# A helical minibinder against a stage 0 sporulation protein A homolog

The starting design is a 63-residue minibinder that lays two helices against a stage 0 sporulation protein A homolog. Nothing here has been assayed: all structures and effects on binding are a model's predictions.

Target: MYNLLVVDDDVDILNINQIYFSNIGFNVYTSETAKDAMDIVESIVLDCIILDISLPDIDGYKMCNDIKEKVNIPIIFLSNYEHEEEKVRGFLAGGDDYITKPYSLKELELRIYARMRQYKNITSVPNVLKFSALVINVNSRKVTFDGESIDLTTMEFEILLFLAENKEQVFSKIEIYNQVWKMPDIGDQHTVQVHIAQMRKKINSLSREHQYIQTVWGKGYKFVP

Starting design: MDKKKKFLKIIFELFRRFARQLKEIIEKYKKNGKDDEKPKRRIRRILEKFKIVIELFDFMFRQ

Structure prediction before any mutation:
Amino acid sequence: MYNLLVVDDDVDILNINQIYFSNIGFNVYTSETAKDAMDIVESIVLDCIILDISLPDIDGYKMCNDIKEKVNIPIIFLSNYEHEEEKVRGFLAGGDDYITKPYSLKELELRIYARMRQYKNITSVPNVLKFSALVINVNSRKVTFDGESIDLTTMEFEILLFLAENKEQVFSKIEIYNQVWKMPDIGDQHTVQVHIAQMRKKINSLSREHQYIQTVWGKGYKFVP
Amino acid sequence: MDKKKKFLKIIFELFRRFARQLKEIIEKYKKNGKDDEKPKRRIRRILEKFKIVIELFDFMFRQ
Repeated sequence: MYNLLVVDDDVDILNINQIYFSNIGFNVYTSETAKDAMDIVESIVLDCIILDISLPDIDGYKMCNDIKEKVNIPIIFLSNYEHEEEKVRGFLAGGDDYITKPYSLKELELRIYARMRQYKNITSVPNVLKFSALVINVNSRKVTFDGESIDLTTMEFEILLFLAENKEQVFSKIEIYNQVWKMPDIGDQHTVQVHIAQMRKKINSLSREHQYIQTVWGKGYKFVP
Repeated sequence: MDKKKKFLKIIFELFRRFARQLKEIIEKYKKNGKDDEKPKRRIRRILEKFKIVIELFDFMFRQ
């Protein structure tokens, strides 16, 4: 069960989020101020924070910096901002994502899961996936075959890791896109195909006897250890 | 059934609160004139809350 903190001076926003996320299985903590939020951050092991930019005691960007100095968890901003400058400010403050109003509860849910997954991959105890000669180091994000490095892009690595963690299971291009990109279905399925083709080419340049990423014609792709 | 009635009461109370908040902002806007951008932002915020509560209602009553 995930621990979620929502920080907003609007108690209606806190109540709405508490109802929704509690009903989908989160332990929800709420705070109206940065001071109370920091007390929660220091006493509860949190999995994600939803942070409003405008707080009565300090601004949300400073709050984000302060949290990031203490813990390594994802922070998603809620904002009314209409300008690119506010987006840049949020990322410079260490924010992992942001959502502008109006937003949906479902969109927020999807972004929370996406950011928590990325953080678990970074903050885990070193985890190495070995499939014969292929070695995937999850923590360092390095892939080797017989000790030789395979230089994957970020998205190529994310696709490889997703498939390898779900070995022998077939996923369609749409399923891979939704799981890896964590975005609404605006993206092109062609994007997944291009990334897989490049990743396969890089792996197959070293693994000549075994294809780790296999196409299941008419259905999608799978990882075969 | 008791859970649905409880949630419906919560939804109704939220709508009542939002309507009251809008009324208060509109009354202040009439007094302060047209150069104040703060009422526009507050009205937008309340309208966004209506949208979110409608989504919460749909989620709760489609389960």

The binder's second helix makes most of the contacts. Its Ile52, Val53, Leu56 and Phe59 cover a hydrophobic stretch formed by target Ile16, Ile19, Tyr20, Ile24, Tyr103 and Leu105. On one side, binder Lys49 pairs with target Asp10 and Asp12, and on another, binder Glu55 meets the target's backbone. The first helix reaches target Asp12 and Ile19.

## The edges of the interface

What happens with p.Arg17Tyr + p.Glu55Tyr? Binder Arg17 forms a salt bridge with target Asp12, and binder Glu55 hydrogen-bonds to the backbone of target Leu105 and Lys106. The variant is expected to be a much weaker binder than the starting design, and the model cannot place it reliably. Tyrosine probably cannot reproduce either charged group's interactions, though the two losses cannot be separated here.

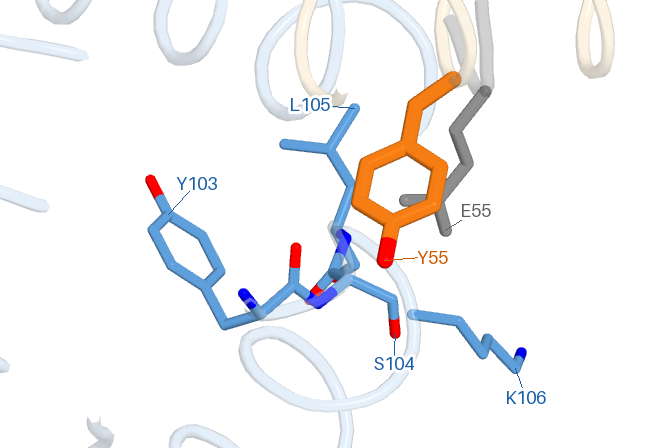
The p.Glu55Tyr replacement, laid onto the earlier pose beside target Tyr103 to Lys106, with the old side chain gray, the new one orange and target residues blue. The close-ups each come from a single predicted structure, whose polar contacts are dashed; a bond that most other predictions lack is treated as absent in the text.

How does p.Arg17Lys + p.Glu48Tyr + p.Phe59Trp fare? The old residues touch, respectively, target Asp12, Pro102, and Tyr20 with Ile24. Predicted binding is about the same, so the starting design stays. Lysine keeps the salt bridge and both new rings reach more of the target, but binder Gln21 and Met60 lose contacts, which may offset any gain.

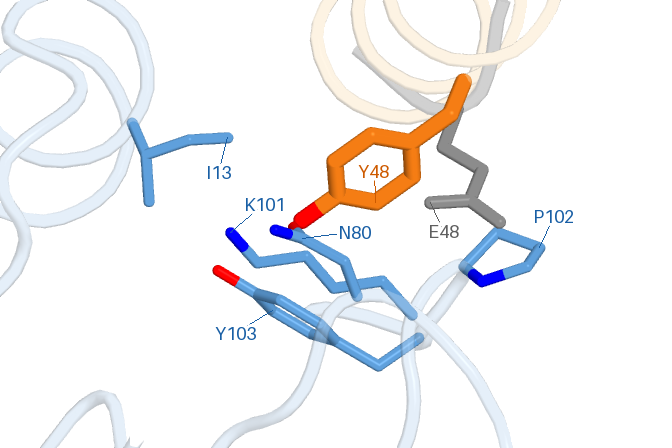
The p.Glu48Tyr replacement near target Ile13 and Lys101 to Tyr103.

What does p.Met60Leu do? Binder Met60 rests against target Asn23. This variant is expected to be a stronger binder and becomes the best design so far. Leucine keeps that contact and adds target Ile19, while binder Leu56 now reaches target Ile16. A branched, less flexible side chain probably fits this hydrophobic edge better.

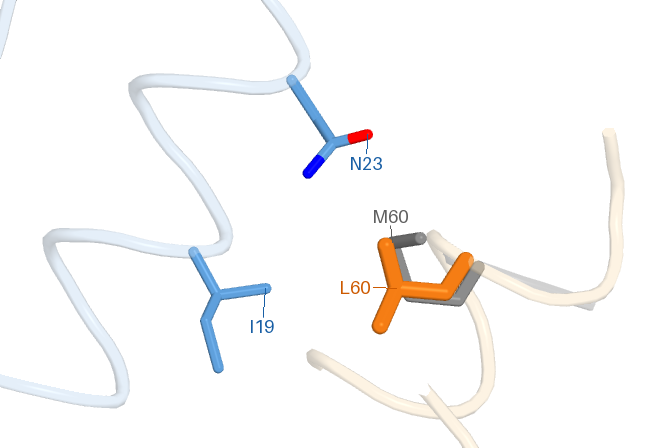
The p.Met60Leu replacement beside target Ile19 and Asn23.

## The hydrophobic middle and its neighbors

What comes of p.Met1Ser + p.Lys4Gln + p.Leu56Ala? Binder Met1 and Lys4 have no lasting target contact, while Leu56 sits among target Ile16, Ile19, Tyr20 and Leu105. A much weaker binder is expected than the best design so far, and no reliable pose emerges. Shrinking the central leucine is the likeliest cause, although it is not changed alone.

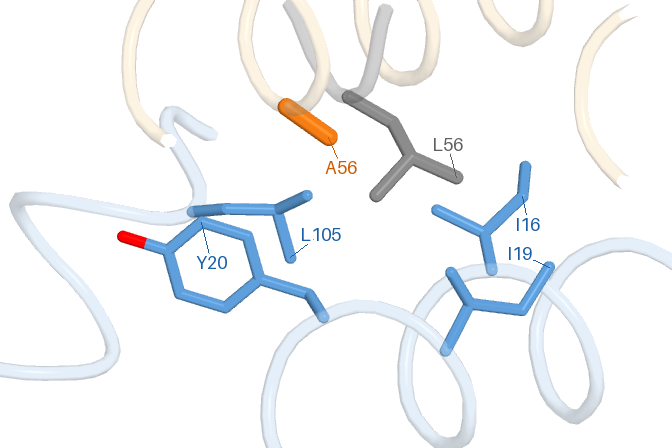
The p.Leu56Ala replacement amid target Ile16, Ile19, Tyr20 and Leu105.

What about p.Val53Ala? Binder Val53 leans on target Ile16. The variant is expected to bind about as well, and is not kept. Alanine only grazes Ile16, but binder Leu14 now touches that residue and may compensate.

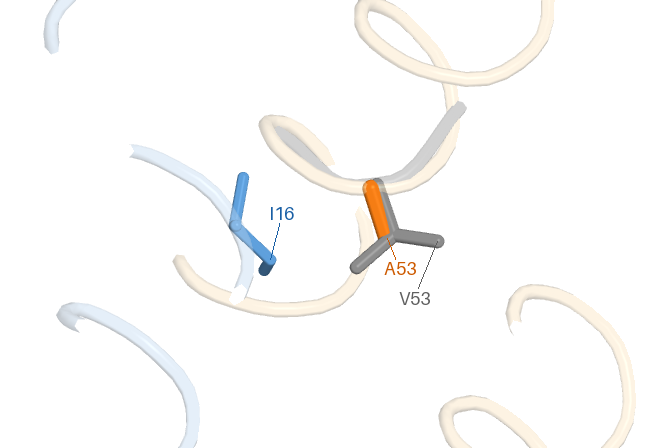
The p.Val53Ala replacement next to target Ile16.

What is the effect of p.Leu14Arg? In the best design so far, binder Leu14 lies against target Asp12. The result is expected to be a weaker binder. Arginine does form a salt bridge with Asp12, but binder Ile10 loses target Ile19 and binder Leu56 loses target Leu105. The new charge pair apparently does not repay the disturbed hydrophobic packing.

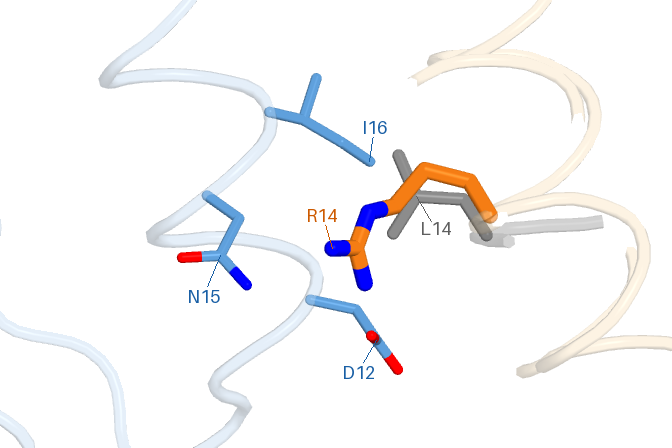
The p.Leu14Arg replacement near target Asp12, Asn15 and Ile16.

How does p.Ile10Arg + p.Ile52Leu + p.Leu56Ala turn out? Binder Ile10 touches target Ile19, Ile52 touches target Ile16, Tyr103 and Leu105, and Leu56 fills the middle of the patch. This combination is expected to be a weaker binder. Arg10 gains a hydrogen bond to target Gln18 and Leu52 keeps the same partners, but Ala56 only skims target Tyr20 and Leu105. The gap it leaves probably outweighs the added bond.

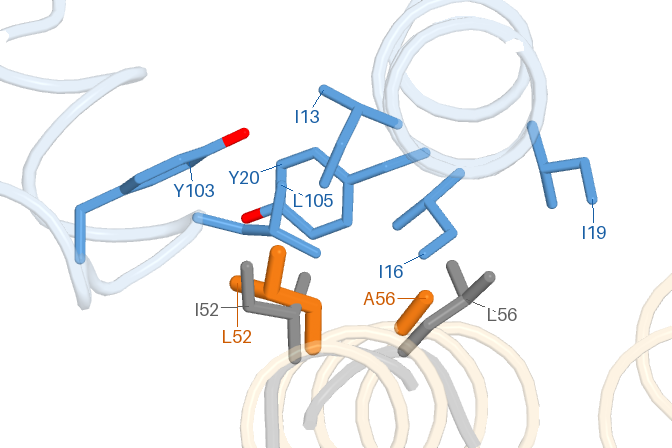
The p.Ile52Leu and p.Leu56Ala replacements facing target Ile16, Ile19, Tyr20, Tyr103 and Leu105.

Where does p.Leu56Gly + p.Phe59Ala lead? Binder Leu56 and Phe59 share target Tyr20, and Phe59 also covers target Asn23 and Ile24. The model expects a weaker binder. Both small residues make only glancing contact, and binder Glu55 loses its bond to target Leu105. Lost hydrophobic cover is the likely cause, and glycine may also loosen the helix.

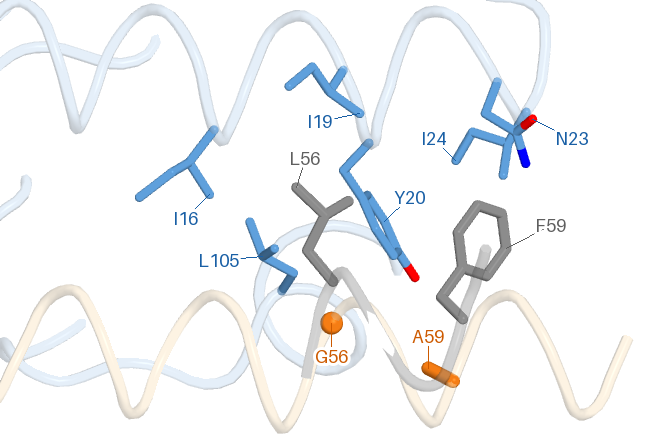
The p.Leu56Gly and p.Phe59Ala replacements opposite target Ile19, Tyr20, Ile24 and Leu105.

What follows from p.Leu14Asn + p.Glu55Met? Binder Leu14 adjoins target Asp12, and Glu55 holds the backbone of target Leu105 and Lys106. The pair is expected to give a far weaker binder, whose position is uncertain. Methionine cannot stand in for a carboxylate as a hydrogen-bond acceptor, and asparagine's poor fit in helices may add to the cost.

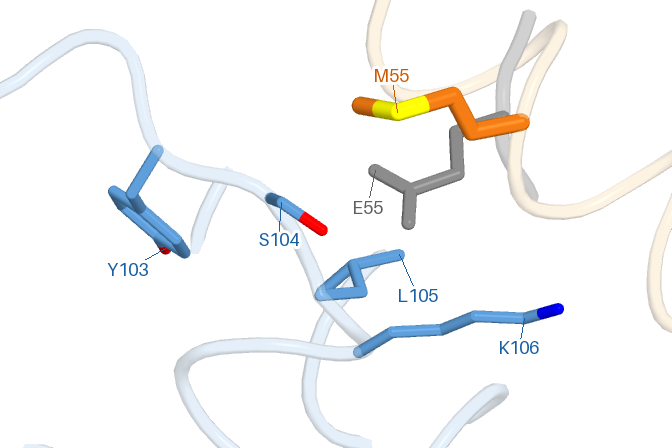
The p.Glu55Met replacement beside target Tyr103 to Lys106.

## Around the target's loops

What does p.Arg45His bring? Binder Arg45 has no consistent target partner. Expected binding is essentially unchanged, so the design carrying only p.Met60Leu remains the best so far. Histidine hydrogen-bonds to target Asp10, but an exposed bond may gain little over bonding to water.

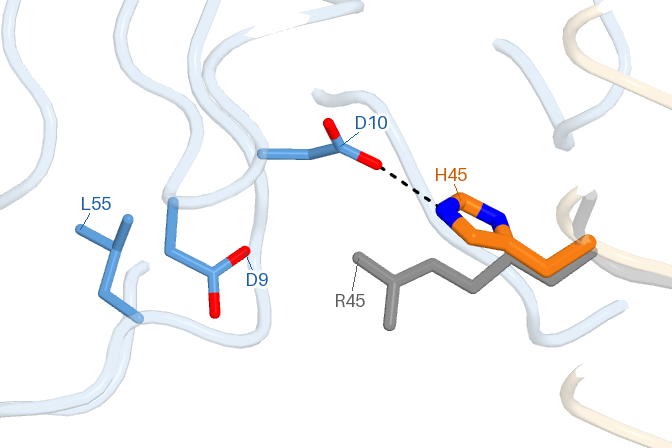
The p.Arg45His replacement near target Asp9 and Asp10.

How does p.Met1Ser + p.Ile52Leu compare? Binder Met1 makes no regular target contact, and Ile52 meets target Ile16, Tyr103 and Leu105. The variant is expected to be a stronger binder, and both replacements are carried forward. Ser1 stays free and Leu52 has the same partners, so the contacts do not explain the gain. Leucine's greater preference for helices may help, but neither replacement is tested alone.

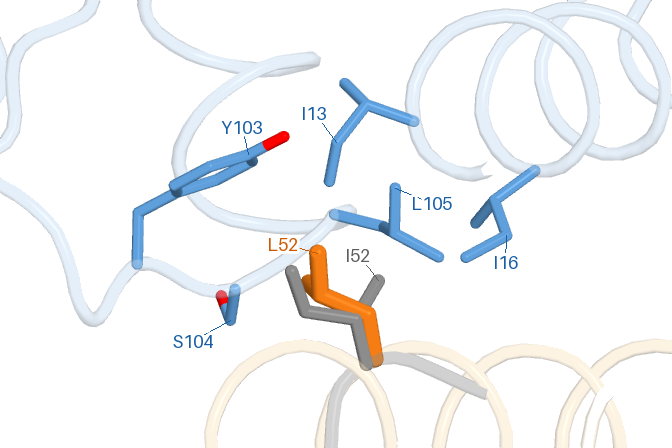
The p.Ile52Leu replacement among target Ile16, Tyr103 and Leu105.

What happens with p.Leu52Tyr + p.Glu55Arg + p.Leu60Arg? Binder Leu52 nestles between target Ile16, Tyr103 and Leu105, Glu55 bonds to the adjacent backbone, and Leu60 touches target Ile19 and Asn23. A far weaker binder is expected, with no dependable pose. Crowding at 52, reversed charge at 55 and a charge on the hydrophobic edge at 60 could each contribute.

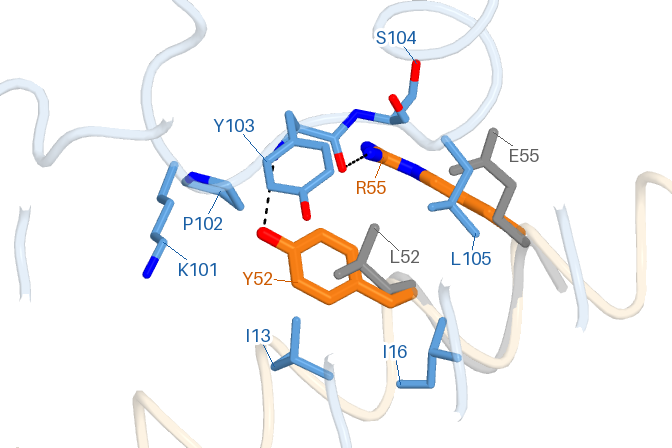
The p.Leu52Tyr and p.Glu55Arg replacements near target Ile16 and Lys101 to Leu105.

What does p.Arg17Gly change? Binder Arg17 supplies a salt bridge to target Asp12. The variant is expected to be neither a stronger nor a weaker binder, and is set aside. Glycine makes no lasting contact, so the bridge seems dispensable. That points to position 55 as the main problem in the earlier double tyrosine variant.

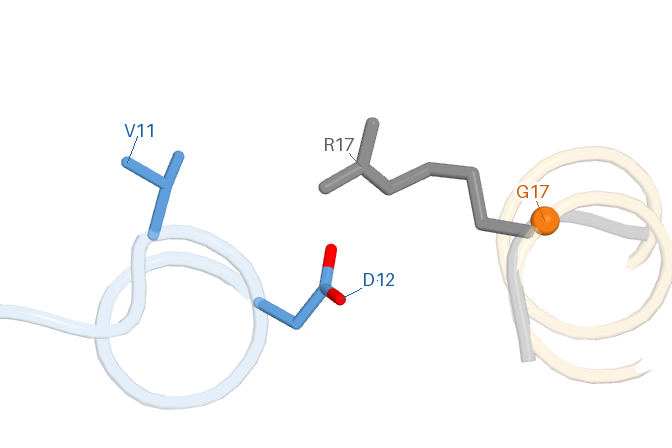
The p.Arg17Gly replacement near target Val11 and Asp12.

What about p.Leu52Tyr + p.Glu55His? Both old residues contact target Leu105, binder Leu52 by packing and Glu55 also through a backbone hydrogen bond. This variant is expected to be a much weaker binder, and the model finds no convincing placement. Histidine probably cannot match glutamate's reach and charge, though tyrosine's bulk may share the blame.

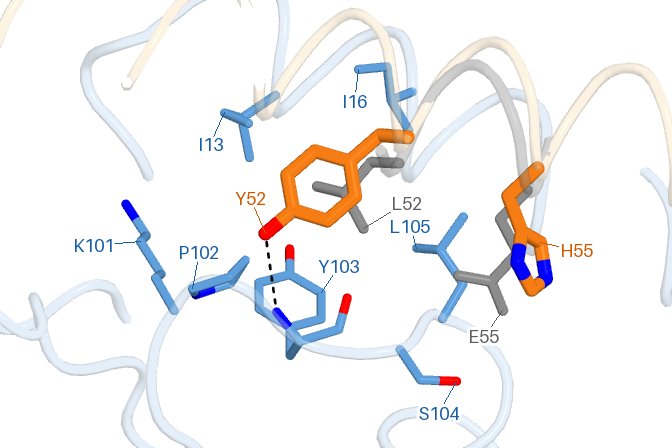
The p.Leu52Tyr and p.Glu55His replacements facing target Ile16 and Lys101 to Leu105.

## The acidic patch and the first helix

How does p.Phe18Glu + p.Asp36Gly + p.Arg45His fare? Binder Phe18 lies against target Asp12, Asp36 has no target partner, and Arg45 brushes target Asn80. The variant is expected to be a weaker binder than the best design so far. His45 again bonds to target Asp10, but Glu18 puts a negative charge beside Asp12, and binder Phe7 loses target Ile19 and Asn23. Repulsion is a plausible cause, though the new glycine could also unsettle the second helix.

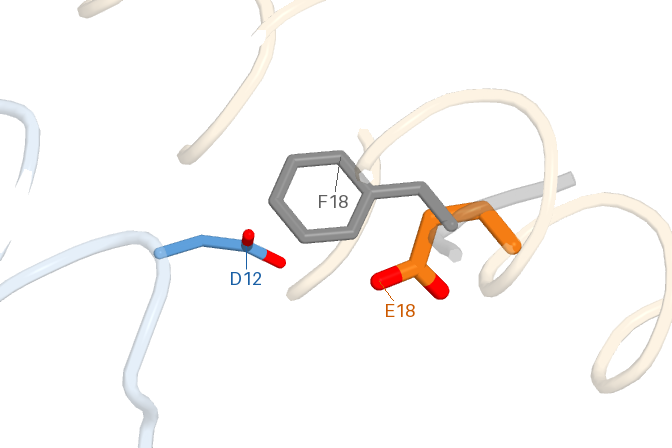
The p.Phe18Glu replacement beside target Asp12, with the old binder laid onto the new pose.

What comes of p.Arg45His + p.Glu48Leu + p.Val53Ala? Binder Arg45 grazes target Asn80, Glu48 touches target Pro102, and Val53 touches target Ile16. A stronger binder is expected, and this becomes the best design so far. His45 bonds to target Asp10 and rests on Ile13, Leu48 spreads over target Lys101, Pro102 and Tyr103, and Ala53 hardly reaches Ile16. The replacements at 45 and 53 each made little difference alone in an earlier design, which suggests a role for Leu48 or for the combination.

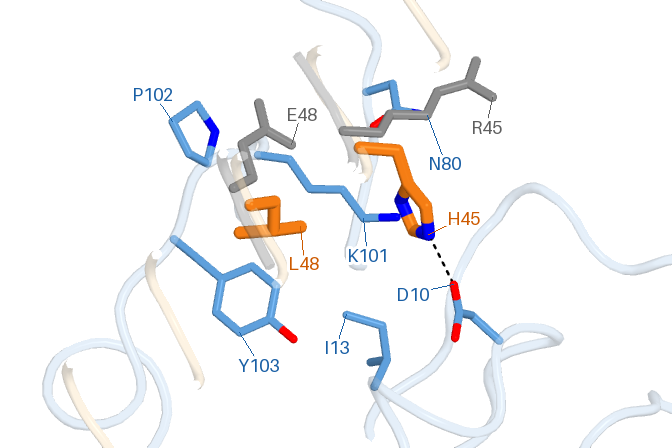
The p.Glu48Leu and p.Arg45His replacements near target Asp10, Ile13 and Lys101 to Tyr103.

What is the effect of p.Leu22Asp? Binder Leu22 makes no steady contact with the target. The variant is expected to be a much weaker binder. Aspartate has no target partner either, but contacts shift along the first helix and binder Phe18 loses target Asp12. The leucine may support the binder's own fold, a job that suits a short, charged side chain poorly.

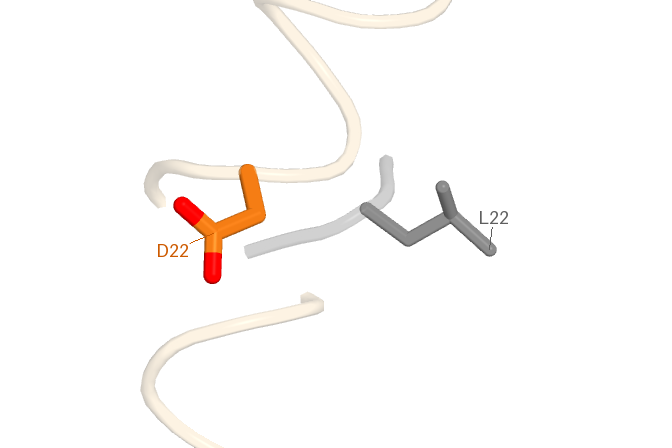
The p.Leu22Asp replacement, with no target residue close enough to draw.

How does p.Lys9Arg + p.Leu14Arg + p.Tyr29Val turn out? Of these binder residues, only Leu14 touches the target, now at Ile16. The model expects a weaker binder, so the variant is not kept. Arg14 retains Ile16 and hydrogen-bonds to target Asn15, but binder Leu60 loses target Ile19. This echoes the result for p.Leu14Arg alone, although the other two replacements could matter too.

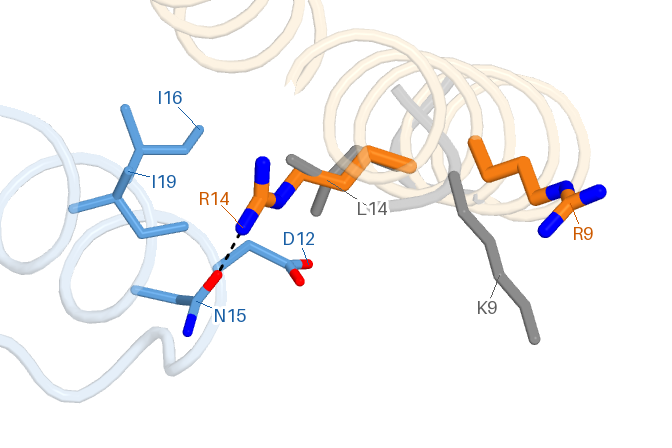
The p.Leu14Arg and p.Lys9Arg replacements with target Asp12, Asn15, Ile16 and Ile19.

## What this target wants

The best design overall carries p.Met1Ser + p.Arg45His + p.Glu48Leu + p.Ile52Leu + p.Val53Ala + p.Met60Leu. It is expected to be a much stronger binder than the starting design, and its interface is modelled with confidence.

Final design: SDKKKKFLKIIFELFRRFARQLKEIIEKYKKNGKDDEKPKRRIRHILLKFKLAIELFDFLFRQ

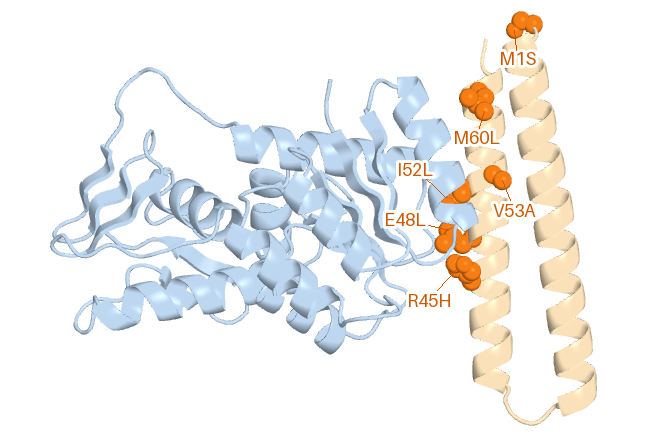
The final complex, with the target pale blue, the binder pale orange and side chains that differ from the start as orange spheres.

The predictions favor a hydrophobic face on the binder's second helix: leucines at 52, 56 and 60 and an aromatic ring at 59, covering target Ile16, Ile19, Tyr20, Ile24 and Leu105. Leucine at 48 extends this face over target Lys101 to Tyr103, while position 53 can be small.

They also favor glutamate at binder position 55, bonded to the backbone of target Leu105 and Lys106. Every variant that replaces it loses a reliable pose, although each carries other changes too. At target Asp10 and Asp12, the best design uses binder Lys49, which is never varied, along with His45 and the apparently optional Arg17.

The predictions argue against shrinking binder Leu56, placing an acid beside target Asp12, or trading binder Leu14 for arginine to gain a polar contact. They also discourage putting aspartate in place of binder Leu22, even though that residue lies away from the target.